Biochemist: The target is the 5'-nucleotidase SurE from an Oscillospiraceae bacterium.

Target sequence: MAMRILVTNDDGMHAPQLIPLIECCKKYGEVFCVVPKNEQSGKSHGIELHSAFEAKRFDLCPDVTAWYVDSTPADCVRFAILGLHEKFDLVISGINKGLNIGTDMIYSGTVGAACEANALGVNAMAISVSPDDYPNATAHLDKAFTFIFENVLFDKNPIYNVNLPASPKGILITRQGGPYYSDDFPHIGNNMYRPTGTCVYQSSDDISLDTDAVFSGYISITPITFDRTNYRVYDTLKSLNK

Starting minibinder: MSFEEMSVKLRYHYAMLLTYLKSYEEALEDKRLGRFSRVSSKIRGMSEEELKEAIRKTKWLIEKVEEGELGAEDFQ

The predicted pose of the binder on its target:
């Protein structure tokens, strides 16, 4: 039976790499698309709890059912599975313009949609690309998909965060690195503050970190979890329970 | 002409124009404010005058696509 794949993103229904991503995914299964109506950058794993939102079918490309949702990437996944009662074998969230490595993962709607899929019992990938390679974002995706499926990575872990550098020279399994941006909120008058960030990446000389892997030119594949428990510490503290 | 009225090939080019316009506008604002821009390294390296011209050209192309005066065959 062919795999059923839900495609979503955080860049919205007009994202230029949406159709190219869908065409790549069609090689592996039947594609269903639910994407935000508008760009949702920096929304993390946000969901709408109170207000109604618009959801509507639209023509995106041949042989693909597509909906837009006037909400977050996580709500696109929730609407597809819980609202439309559709079943999927895999959720692919991407391709995001801009990397989601290190501590930036926590802000990512791209990663948030993948985590939401897993919370609903579905395997997922979050896929992001360097801005330097965004026009060619799908050029190396088949290599990443081949690696993931041939090594049966979804038997090992339900969620993978995938980051594609420009001109990748290989693939590495990685763990989350540290922060690589220095952020500020300069005052611009009238009680207004403008978020700013400066890349302050420095190598840790550890290519197992997603930051070092990507900045060294490797595709980074990070197994991640939705569960935020630090089990190593929990195990040392649980003896305090009587 | 709306996005949904465009051919699949034209939708791609139109969406790339919108993406480039946003990146050029971000880079121009960041350059004027003296701050680091999160756009591609190529766009970050453009001068203010190069960014202004890129914005003008990109807006013109977007307008011509929306008016139906440019189609997919006019790109590439």
């Amino acid at each position: 039976m062919a795999m059923r794949i839900l495609v979503t993103n955080d860049d919205g229904m007009h994202a230029p790499q949406l159709i190219p991503l869908i065409e790549c995914c069609k090689k592996y299964g039947e594609v269903f698309c639910v994407v935000p109506k508008n760009e949702q950058s920096g929304k993390s794993h946000g969901i709408e709890l109170h207000s109604a939102f618009e959801a509507k079918r639209f023509d995106l490309c041949p042989d693909v059912t597509a909906w837009y949702v006037d909400s977050t990437p996580a709500d696109c996944v929730r609407f597809a599975i819980l609202g439309l009662h559709e079943k999927f074998d895999l959720v692919i969230s991407g391709i995001n313009k801009g990397l989601n490595i290190g501590t930036d993962m926590i802000y990512s709607g791209t990663v948030g949609a993948a985590c939401e899929a897993n919370a609903l019992g579905v395997n997922a990938m979050a896929i992001s690309v360097s801005p330097d390679d965004y026009p060619n974002a799908t050029a190396h995706l088949d290599k990443a998909f081949t690696f993931i499926f041939e090594n049966v990575l979804f038997d090992k872990n339900p969620i993978y965060n995938v980051n594609l550098p420009a001109s990748p020279k290989g693939i590495l399994i990685t763990r989350q690195g540290g922060p690589y941006y220095s952020d500020d909120f300069p005052h611009i008058g009238n009680n207004m503050y403008r978020p700013t960030g400066t890349c302050v990446y420095q190598s840790s000389d550890d290519i197992s970190l997603d930051t070092d892997a990507v900045f060294s030119g490797y595709i980074s594949i990070t197994p991640i979890t939705f569960d935020r428990t630090n089990y190593r510490v929990y195990d040392t503290l649980k003896s305090l329970n009587k | 002409m709306s996005f949904e009225e465009m051919s699949v090939k034209l939708r791609y080019h139109y969406a790339m124009l919108l993406t480039y316009l946003k990146s050029y506008e971000e880079a121009l604002e960041d350059k004027r404010l003296g701050r680091f821009s999160r756009v591609s390294s190529k766009i970050r390296g453009m001068s203010e005058e190069e960014l202004k011209e890129a914005i003008r050209k990109t807006k013109w192309l977007i307008e011509k696509v929306e008016e139906g005066e440019l189609g997919a065959e006019d790109f590439q």

Structural biologist: All structures and binding effects here come from computed models of the complex, not from measurements.

Biochemist: What happens when binder lysine 22 goes to aspartate and serine 41 to lysine?

Structural biologist: Predicted binding is reduced. In the binder's first helix, Lys22 forms a salt bridge with target Glu39, while Ser41 in its second helix hydrogen-bonds to target Asp132. The variant cannot be placed confidently. Aspartate may repel Glu39, but either mutation could be responsible.

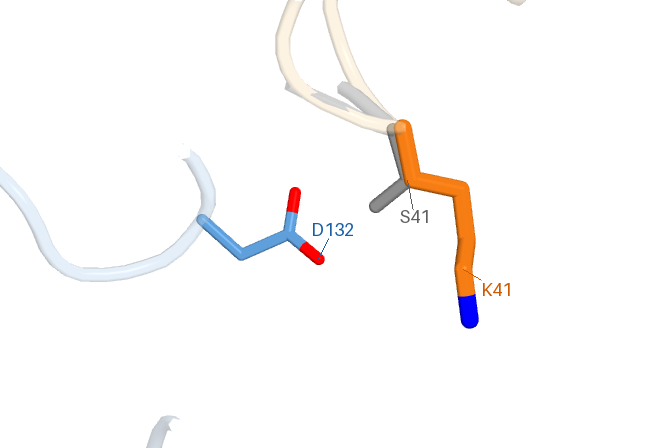
Serine 41 to lysine near target Asp132, with the old side chain gray, the new one orange and the target residue blue. The close-ups each come from a single predicted structure, whose polar contacts are dashed; the text goes by what most predictions agree on, which may be fewer bonds.

Biochemist: What about alanine 15 to leucine with methionine 16 to leucine?

Structural biologist: Computed binding goes down. Both original residues, in the first helix, rest against target Pro16, and the methionine also reaches target Pro135. No reliable complex emerges, perhaps because branched leucines fit poorly against these rigid rings.

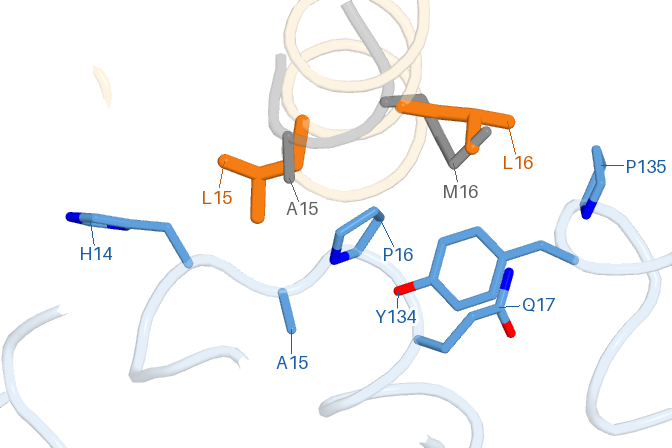
Alanine 15 to leucine and methionine 16 to leucine, near target His14, Pro16 and Pro135.

Biochemist: And threonine 19 to serine with arginine 35 to tyrosine?

Structural biologist: Predicted binding is improved, and this becomes the parent sequence. Binder Thr19 lies against target Lys97 and Tyr134; serine instead hydrogen-bonds to Lys97 and touches target Pro16. In the binder's loop, Arg35 puts a positive charge beside target Arg194. Tyrosine removes that likely repulsion, keeps the packing against target Arg194 and Thr196, and adds Pro186. Binder Ser23 also gains a hydrogen bond to Lys97. Either mutation could explain the gain.

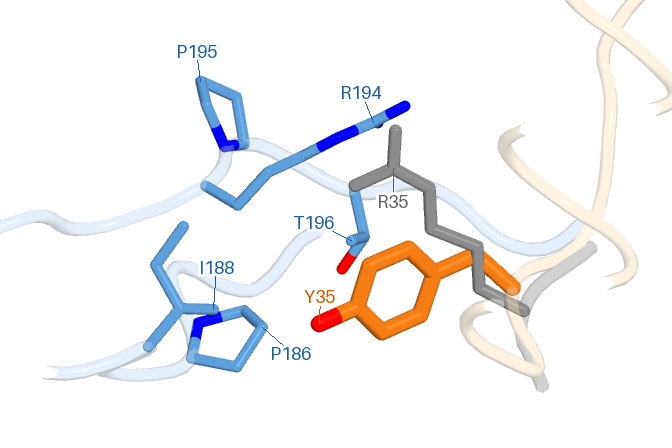
Arginine 35 to tyrosine, beside target Pro186, Arg194 and Thr196.

Biochemist: How does phenylalanine 3 to methionine fare with arginine 11 to serine?

Structural biologist: That variant is predicted to bind more weakly. Near the binder's N-terminus, Phe3 meets target His14 and Leu60, while binder Arg11 reaches from the first helix to hydrogen-bond with the backbone of target Asp59 and Leu60. Serine is probably too short for that, though the variant's placement is too uncertain to tell.

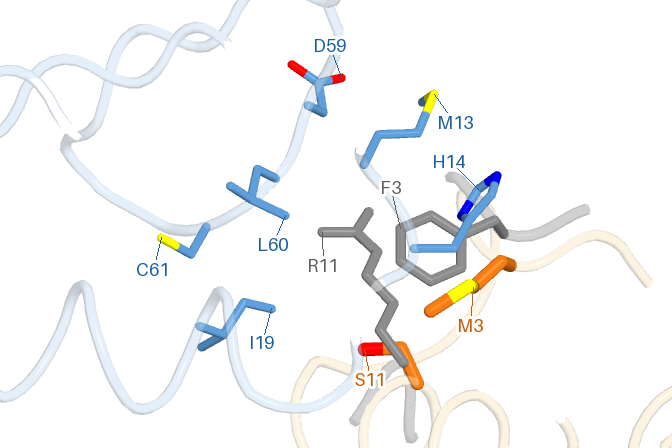
Phenylalanine 3 to methionine and arginine 11 to serine, near target His14, Asp59 and Leu60.

Biochemist: Valine 8 to methionine, together with arginine 38 to methionine?

Structural biologist: Computed binding drops. Val8, in the binder's first helix, nestles against target Ile19, Cys61 and Pro62. Arg38, in its loop, lies against target Tyr181 and pairs with Asp183. Without a dependable model of the variant, crowding at position 8 is only a guess.

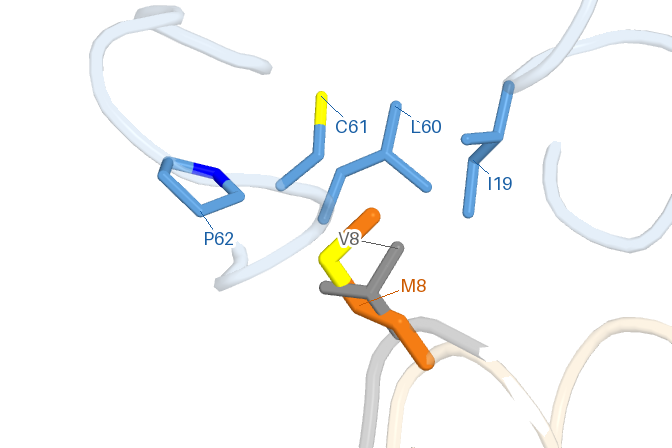
Valine 8 to methionine, among target Ile19, Cys61 and Pro62.

Biochemist: What comes of alanine 15 to glycine and phenylalanine 36 to tryptophan?

Structural biologist: Computed binding goes up sharply, and both mutations enter the parent sequence. Glycine only grazes target Pro16, where alanine packed. In the loop, tryptophan covers target Tyr181, Thr198 and Cys199, much as phenylalanine did. Elsewhere, binder Leu18 gains contact with target His14, binder Glu29 meets target Arg194, and binder Asp30 hydrogen-bonds to target Thr196. Glycine may let the helix settle while the larger ring buries more surface, but their contributions cannot be separated.

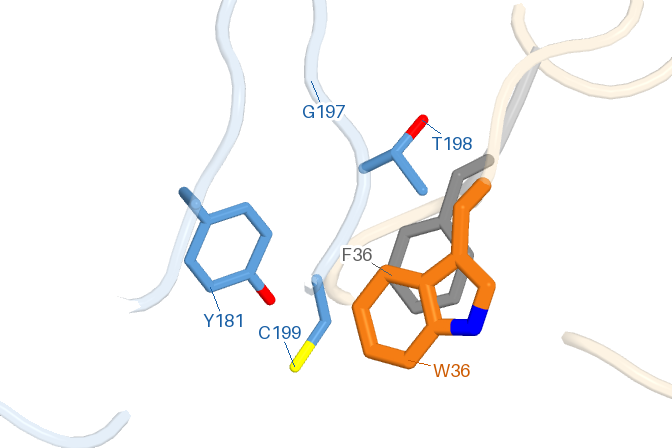
Phenylalanine 36 to tryptophan, beside target Tyr181, Thr198 and Cys199.

Biochemist: And tyrosine 12 to phenylalanine with glutamate 26 to alanine?

Structural biologist: Predicted binding is reduced. Both helix positions keep their contacts, 12 with target Pro16 and Pro20, and 26 through a backbone hydrogen bond to target Arg194, so these explain little. Farther off, binder Phe3 loses target Leu60, and binder Val8 loses target Cys61.

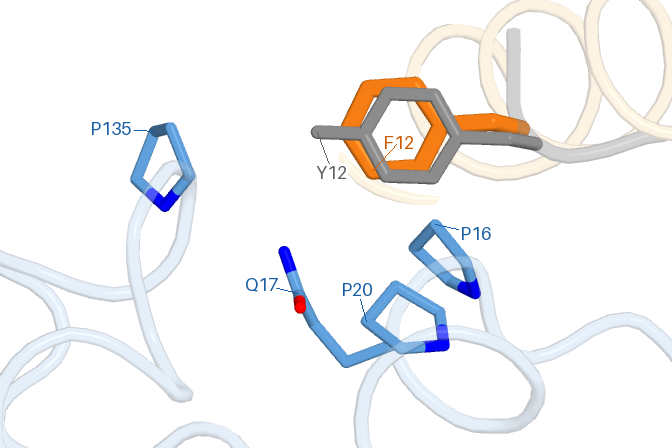
Tyrosine 12 to phenylalanine, near target Pro16, Pro20 and Pro135.

Biochemist: What about glutamate 4 to threonine and serine 40 to threonine?

Structural biologist: This pair is predicted to bind much more weakly. Binder Glu4 lies along target Phe58 and hydrogen-bonds to the backbone of target Asp59, despite their like charges. Threonine keeps only the Phe58 contact. At loop position 40, threonine gives up serine's packing against target Pro131 and Asp132. Both losses plausibly matter.

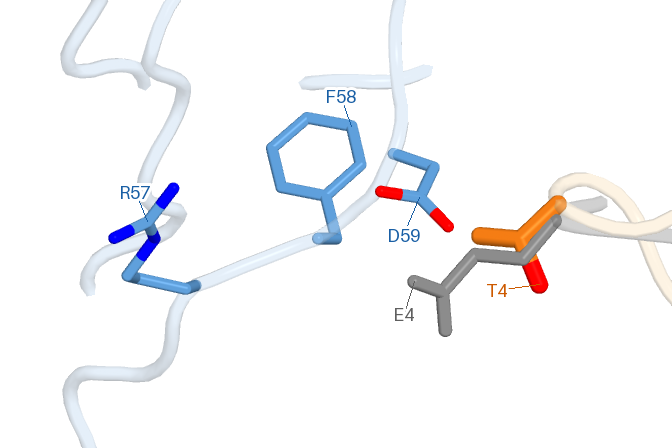
Glutamate 4 to threonine, beside target Phe58 and Asp59.

Biochemist: Valine 8 to glycine, plus valine 39 to alanine?

Structural biologist: Computed binding falls steeply. Glycine has no side chain to replace Val8 against target Ile19 and Cys61, and may also loosen the helix. Binder loop position 39 only brushes target Pro131 either way, so position 8 is the likelier cause.

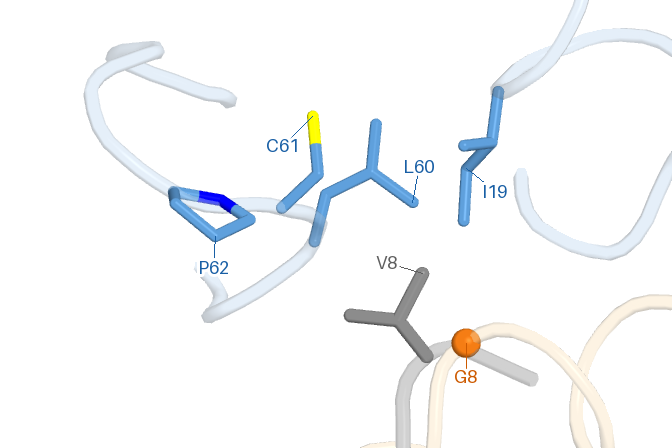
Valine 8 to glycine, near target Ile19 and Cys61.

Biochemist: How about glutamate 4 to glycine with arginine 11 to tryptophan?

Structural biologist: Predicted binding is greatly reduced. Tryptophan spreads over target His14, Ile19, Phe58 and Leu60, but both binder positions lose their hydrogen bonds to the target backbone around Asp59. The added hydrophobic contact apparently cannot compensate.

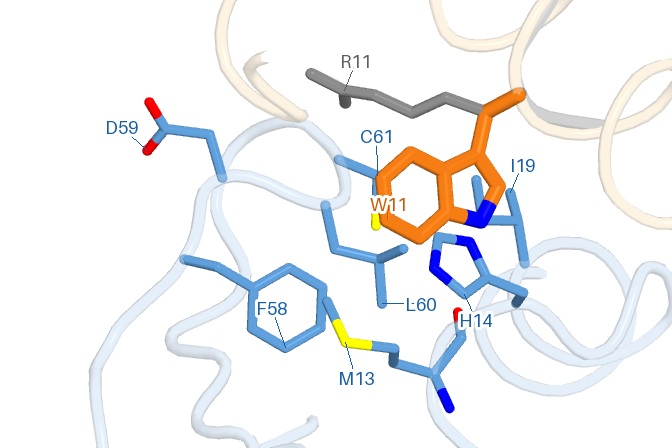
Arginine 11 to tryptophan, among target His14, Ile19, Phe58 and Leu60.

Biochemist: And arginine 11 to proline with valine 39 to serine?

Structural biologist: Computed binding goes far down, and no trustworthy arrangement emerges. Proline cannot donate arginine's hydrogen bonds to target Asp59 and Leu60, and it tends to break helices. That probably matters more than altering binder Val39, which hardly reaches the target.

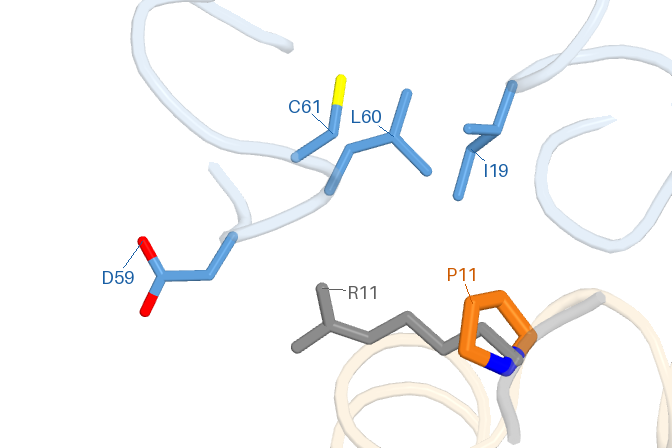
Arginine 11 to proline, near target Asp59 and Leu60.

Biochemist: What do glutamate 4 to aspartate and valine 39 to phenylalanine do?

Structural biologist: They lower predicted binding. The shorter aspartate keeps the hydrogen bond to target Asp59 but loses Phe58, and phenylalanine finds no lasting partner. Binder Trp36 also loses target Tyr181 and Cys199, which suggests a disturbed loop.

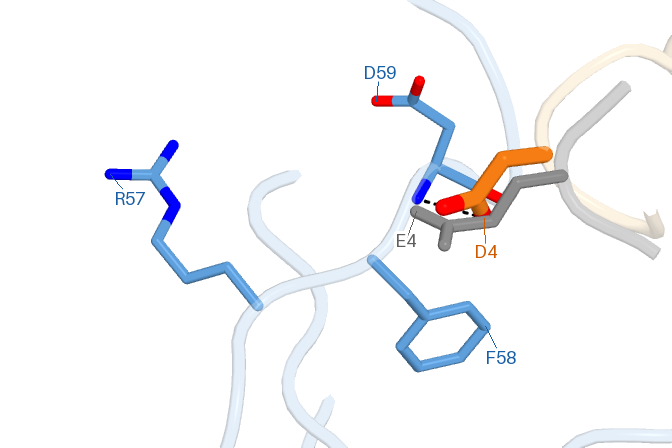
Glutamate 4 to aspartate, beside target Phe58 and Asp59.

Biochemist: Arginine 38 to leucine, with serine 40 to phenylalanine?

Structural biologist: The variant is predicted to bind far more weakly. Leucine still touches target Tyr181 but lacks arginine's salt bridges to Asp104 and Asp183. Phenylalanine extends beyond target Pro131 and Asp132 to Lys97, Tyr134 and Pro135. Meanwhile, binder Ser19 loses its backbone hydrogen bond to Lys97, and binder Glu29 its salt bridge to target Arg194. The bulky ring may gain its contacts by displacing the helix.

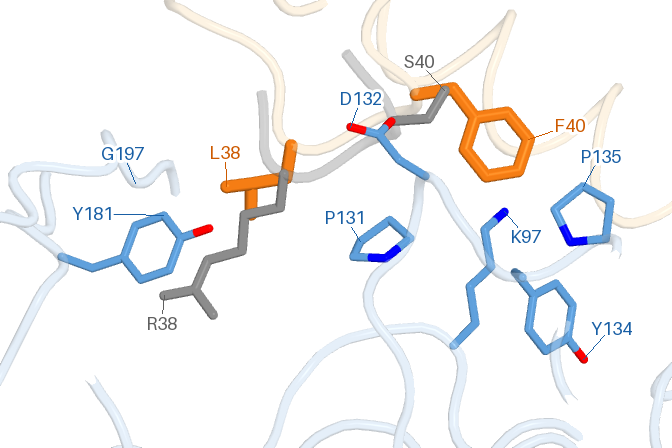
Arginine 38 to leucine and serine 40 to phenylalanine, near target Lys97, Pro131, Tyr134 and Tyr181.

Biochemist: What about phenylalanine 3 to glutamate and tyrosine 35 to glutamine?

Structural biologist: There is a large fall in computed binding. Glutamate loses the ring's packing against target His14 and Leu60, and neighboring binder Glu4 lets go of target Phe58 and Asp59. Glutamine retains target Thr196 but loses Pro186 and the tyrosine's hydrogen bond to Asp184. Both rings probably supply useful surface.

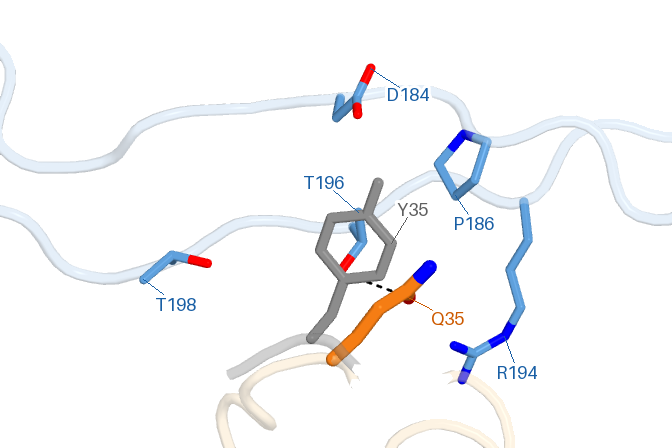
Tyrosine 35 to glutamine, beside target Asp184, Pro186 and Thr196.

Biochemist: And glutamate 26 to aspartate with arginine 38 to glutamate?

Structural biologist: Predicted binding is essentially unchanged, so the parent sequence stays. Binder position 26 loses its backbone hydrogen bond to target Arg194. Glutamate at 38 gives up the salt bridges to target Asp104 and Asp183, but still lies against target Tyr181 and now hydrogen-bonds to it. Those salt bridges therefore seem replaceable.

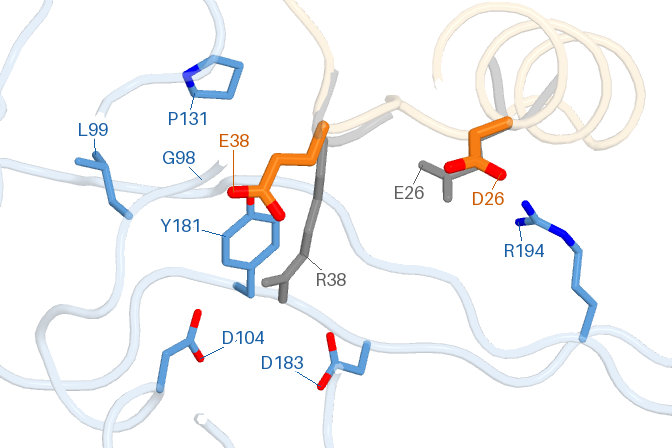
Glutamate 26 to aspartate and arginine 38 to glutamate, with target Asp104, Tyr181, Asp183 and Arg194.

Biochemist: How does arginine 11 to lysine fare with tyrosine 20 to aspartate?

Structural biologist: It is predicted to bind more tightly and becomes the parent sequence. Lysine preserves the hydrogen bonds to the backbone of target Asp59 and Leu60, and also rests against target Ile19. Helix position 20 stays marginal, skimming target Pro135 before and Lys97 after. Binder Tyr12 trades target Pro20 for a hydrogen bond to the Pro135 backbone, and binder Met16 gains target Tyr134. The helix may sit better, through either mutation.

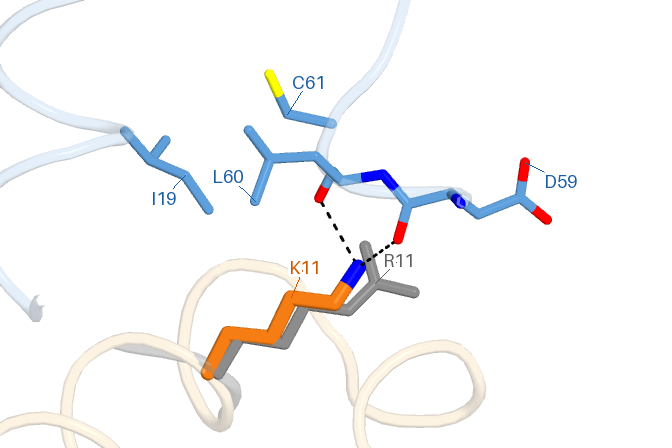
Arginine 11 to lysine, near target Ile19, Asp59 and Leu60.

Biochemist: Serine 23 to aspartate, plus serine 41 to threonine?

Structural biologist: Computed binding holds about level, and neither is carried forward. In the first helix, aspartate turns a hydrogen bond to target Lys97 into a salt bridge, while threonine keeps serine's hydrogen bonds to target Asp132. The cost of taking water away from the charges may offset their attraction.

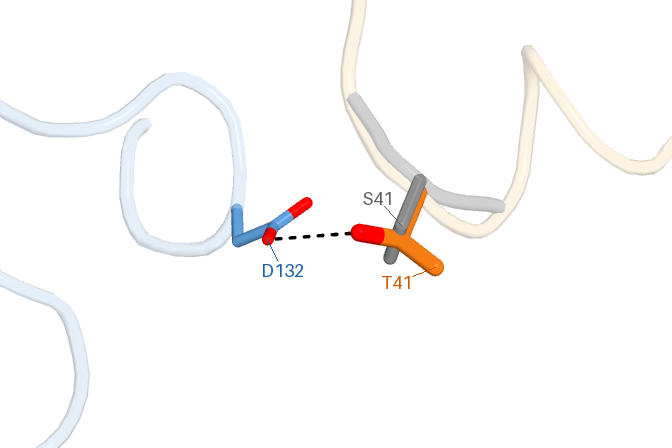
Serine 41 to threonine, beside target Asp132.

Biochemist: What about glycine 15 to glutamate with arginine 38 to tyrosine?

Structural biologist: Predicted binding is strongly reduced, with no convincing placement of the binder. Its Gly15 sits just off target His14 and Pro16, where a long, charged side chain probably lacks room. Tyrosine also cannot form arginine's salt bridge to target Asp104, so the cause remains uncertain.

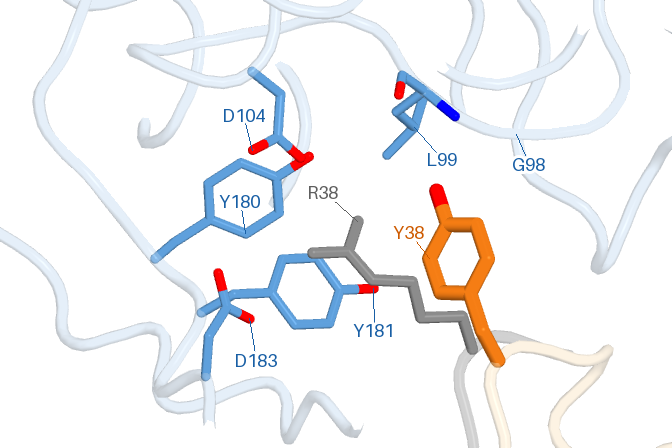
Arginine 38 to tyrosine, near target Asp104, Tyr181 and Asp183.

Biochemist: Which design comes out best overall?

Structural biologist: The one combining threonine 19 to serine, arginine 35 to tyrosine, alanine 15 to glycine, phenylalanine 36 to tryptophan, arginine 11 to lysine and tyrosine 20 to aspartate. It is predicted to bind far more tightly than the start, with a confidently modelled interface.

Final sequence: MSFEEMSVKLKYHYGMLLSDLKSYEEALEDKRLGYWSRVSSKIRGMSEEELKEAIRKTKWLIEKVEEGELGAEDFQ

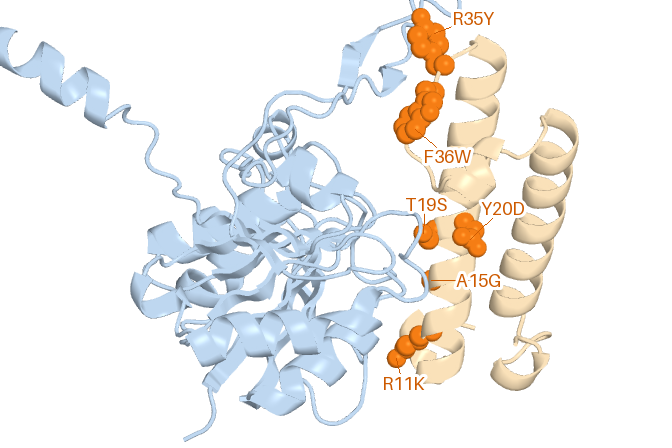
The final complex, with the target pale blue, the binder pale orange and side chains that differ from the start as orange spheres.

Biochemist: So what does this target want from a binder?

Structural biologist: The mutations come in pairs, so individual preferences are inferences. Near the binder's N-terminus, the predictions favor an aromatic ring at 3, glutamate's reach at 4 and a compact hydrophobic residue at 8, against target His14, Ile19 and the stretch from Phe58 to Cys61. Position 11 suits a long hydrogen-bond donor, such as lysine, for the target backbone there.

Along the helix, they favor a tiny residue at 15 and methionine at 16 beside target Pro16, small polar residues at 19 and 23 for target Lys97, and lysine at 22 for target Glu39. Beyond it, they favor aromatics at 35 and 36 over target Pro186 and Tyr181, serine at 40, and a small hydroxyl side chain at 41 for target Asp132. Position 38 appears to accept either charge while touching Tyr181.

The predictions argue against bulk at 15 or 40, glycine or methionine at 8, serine, tryptophan or proline at 11, and charges at 22 or 35 that match their target neighbors.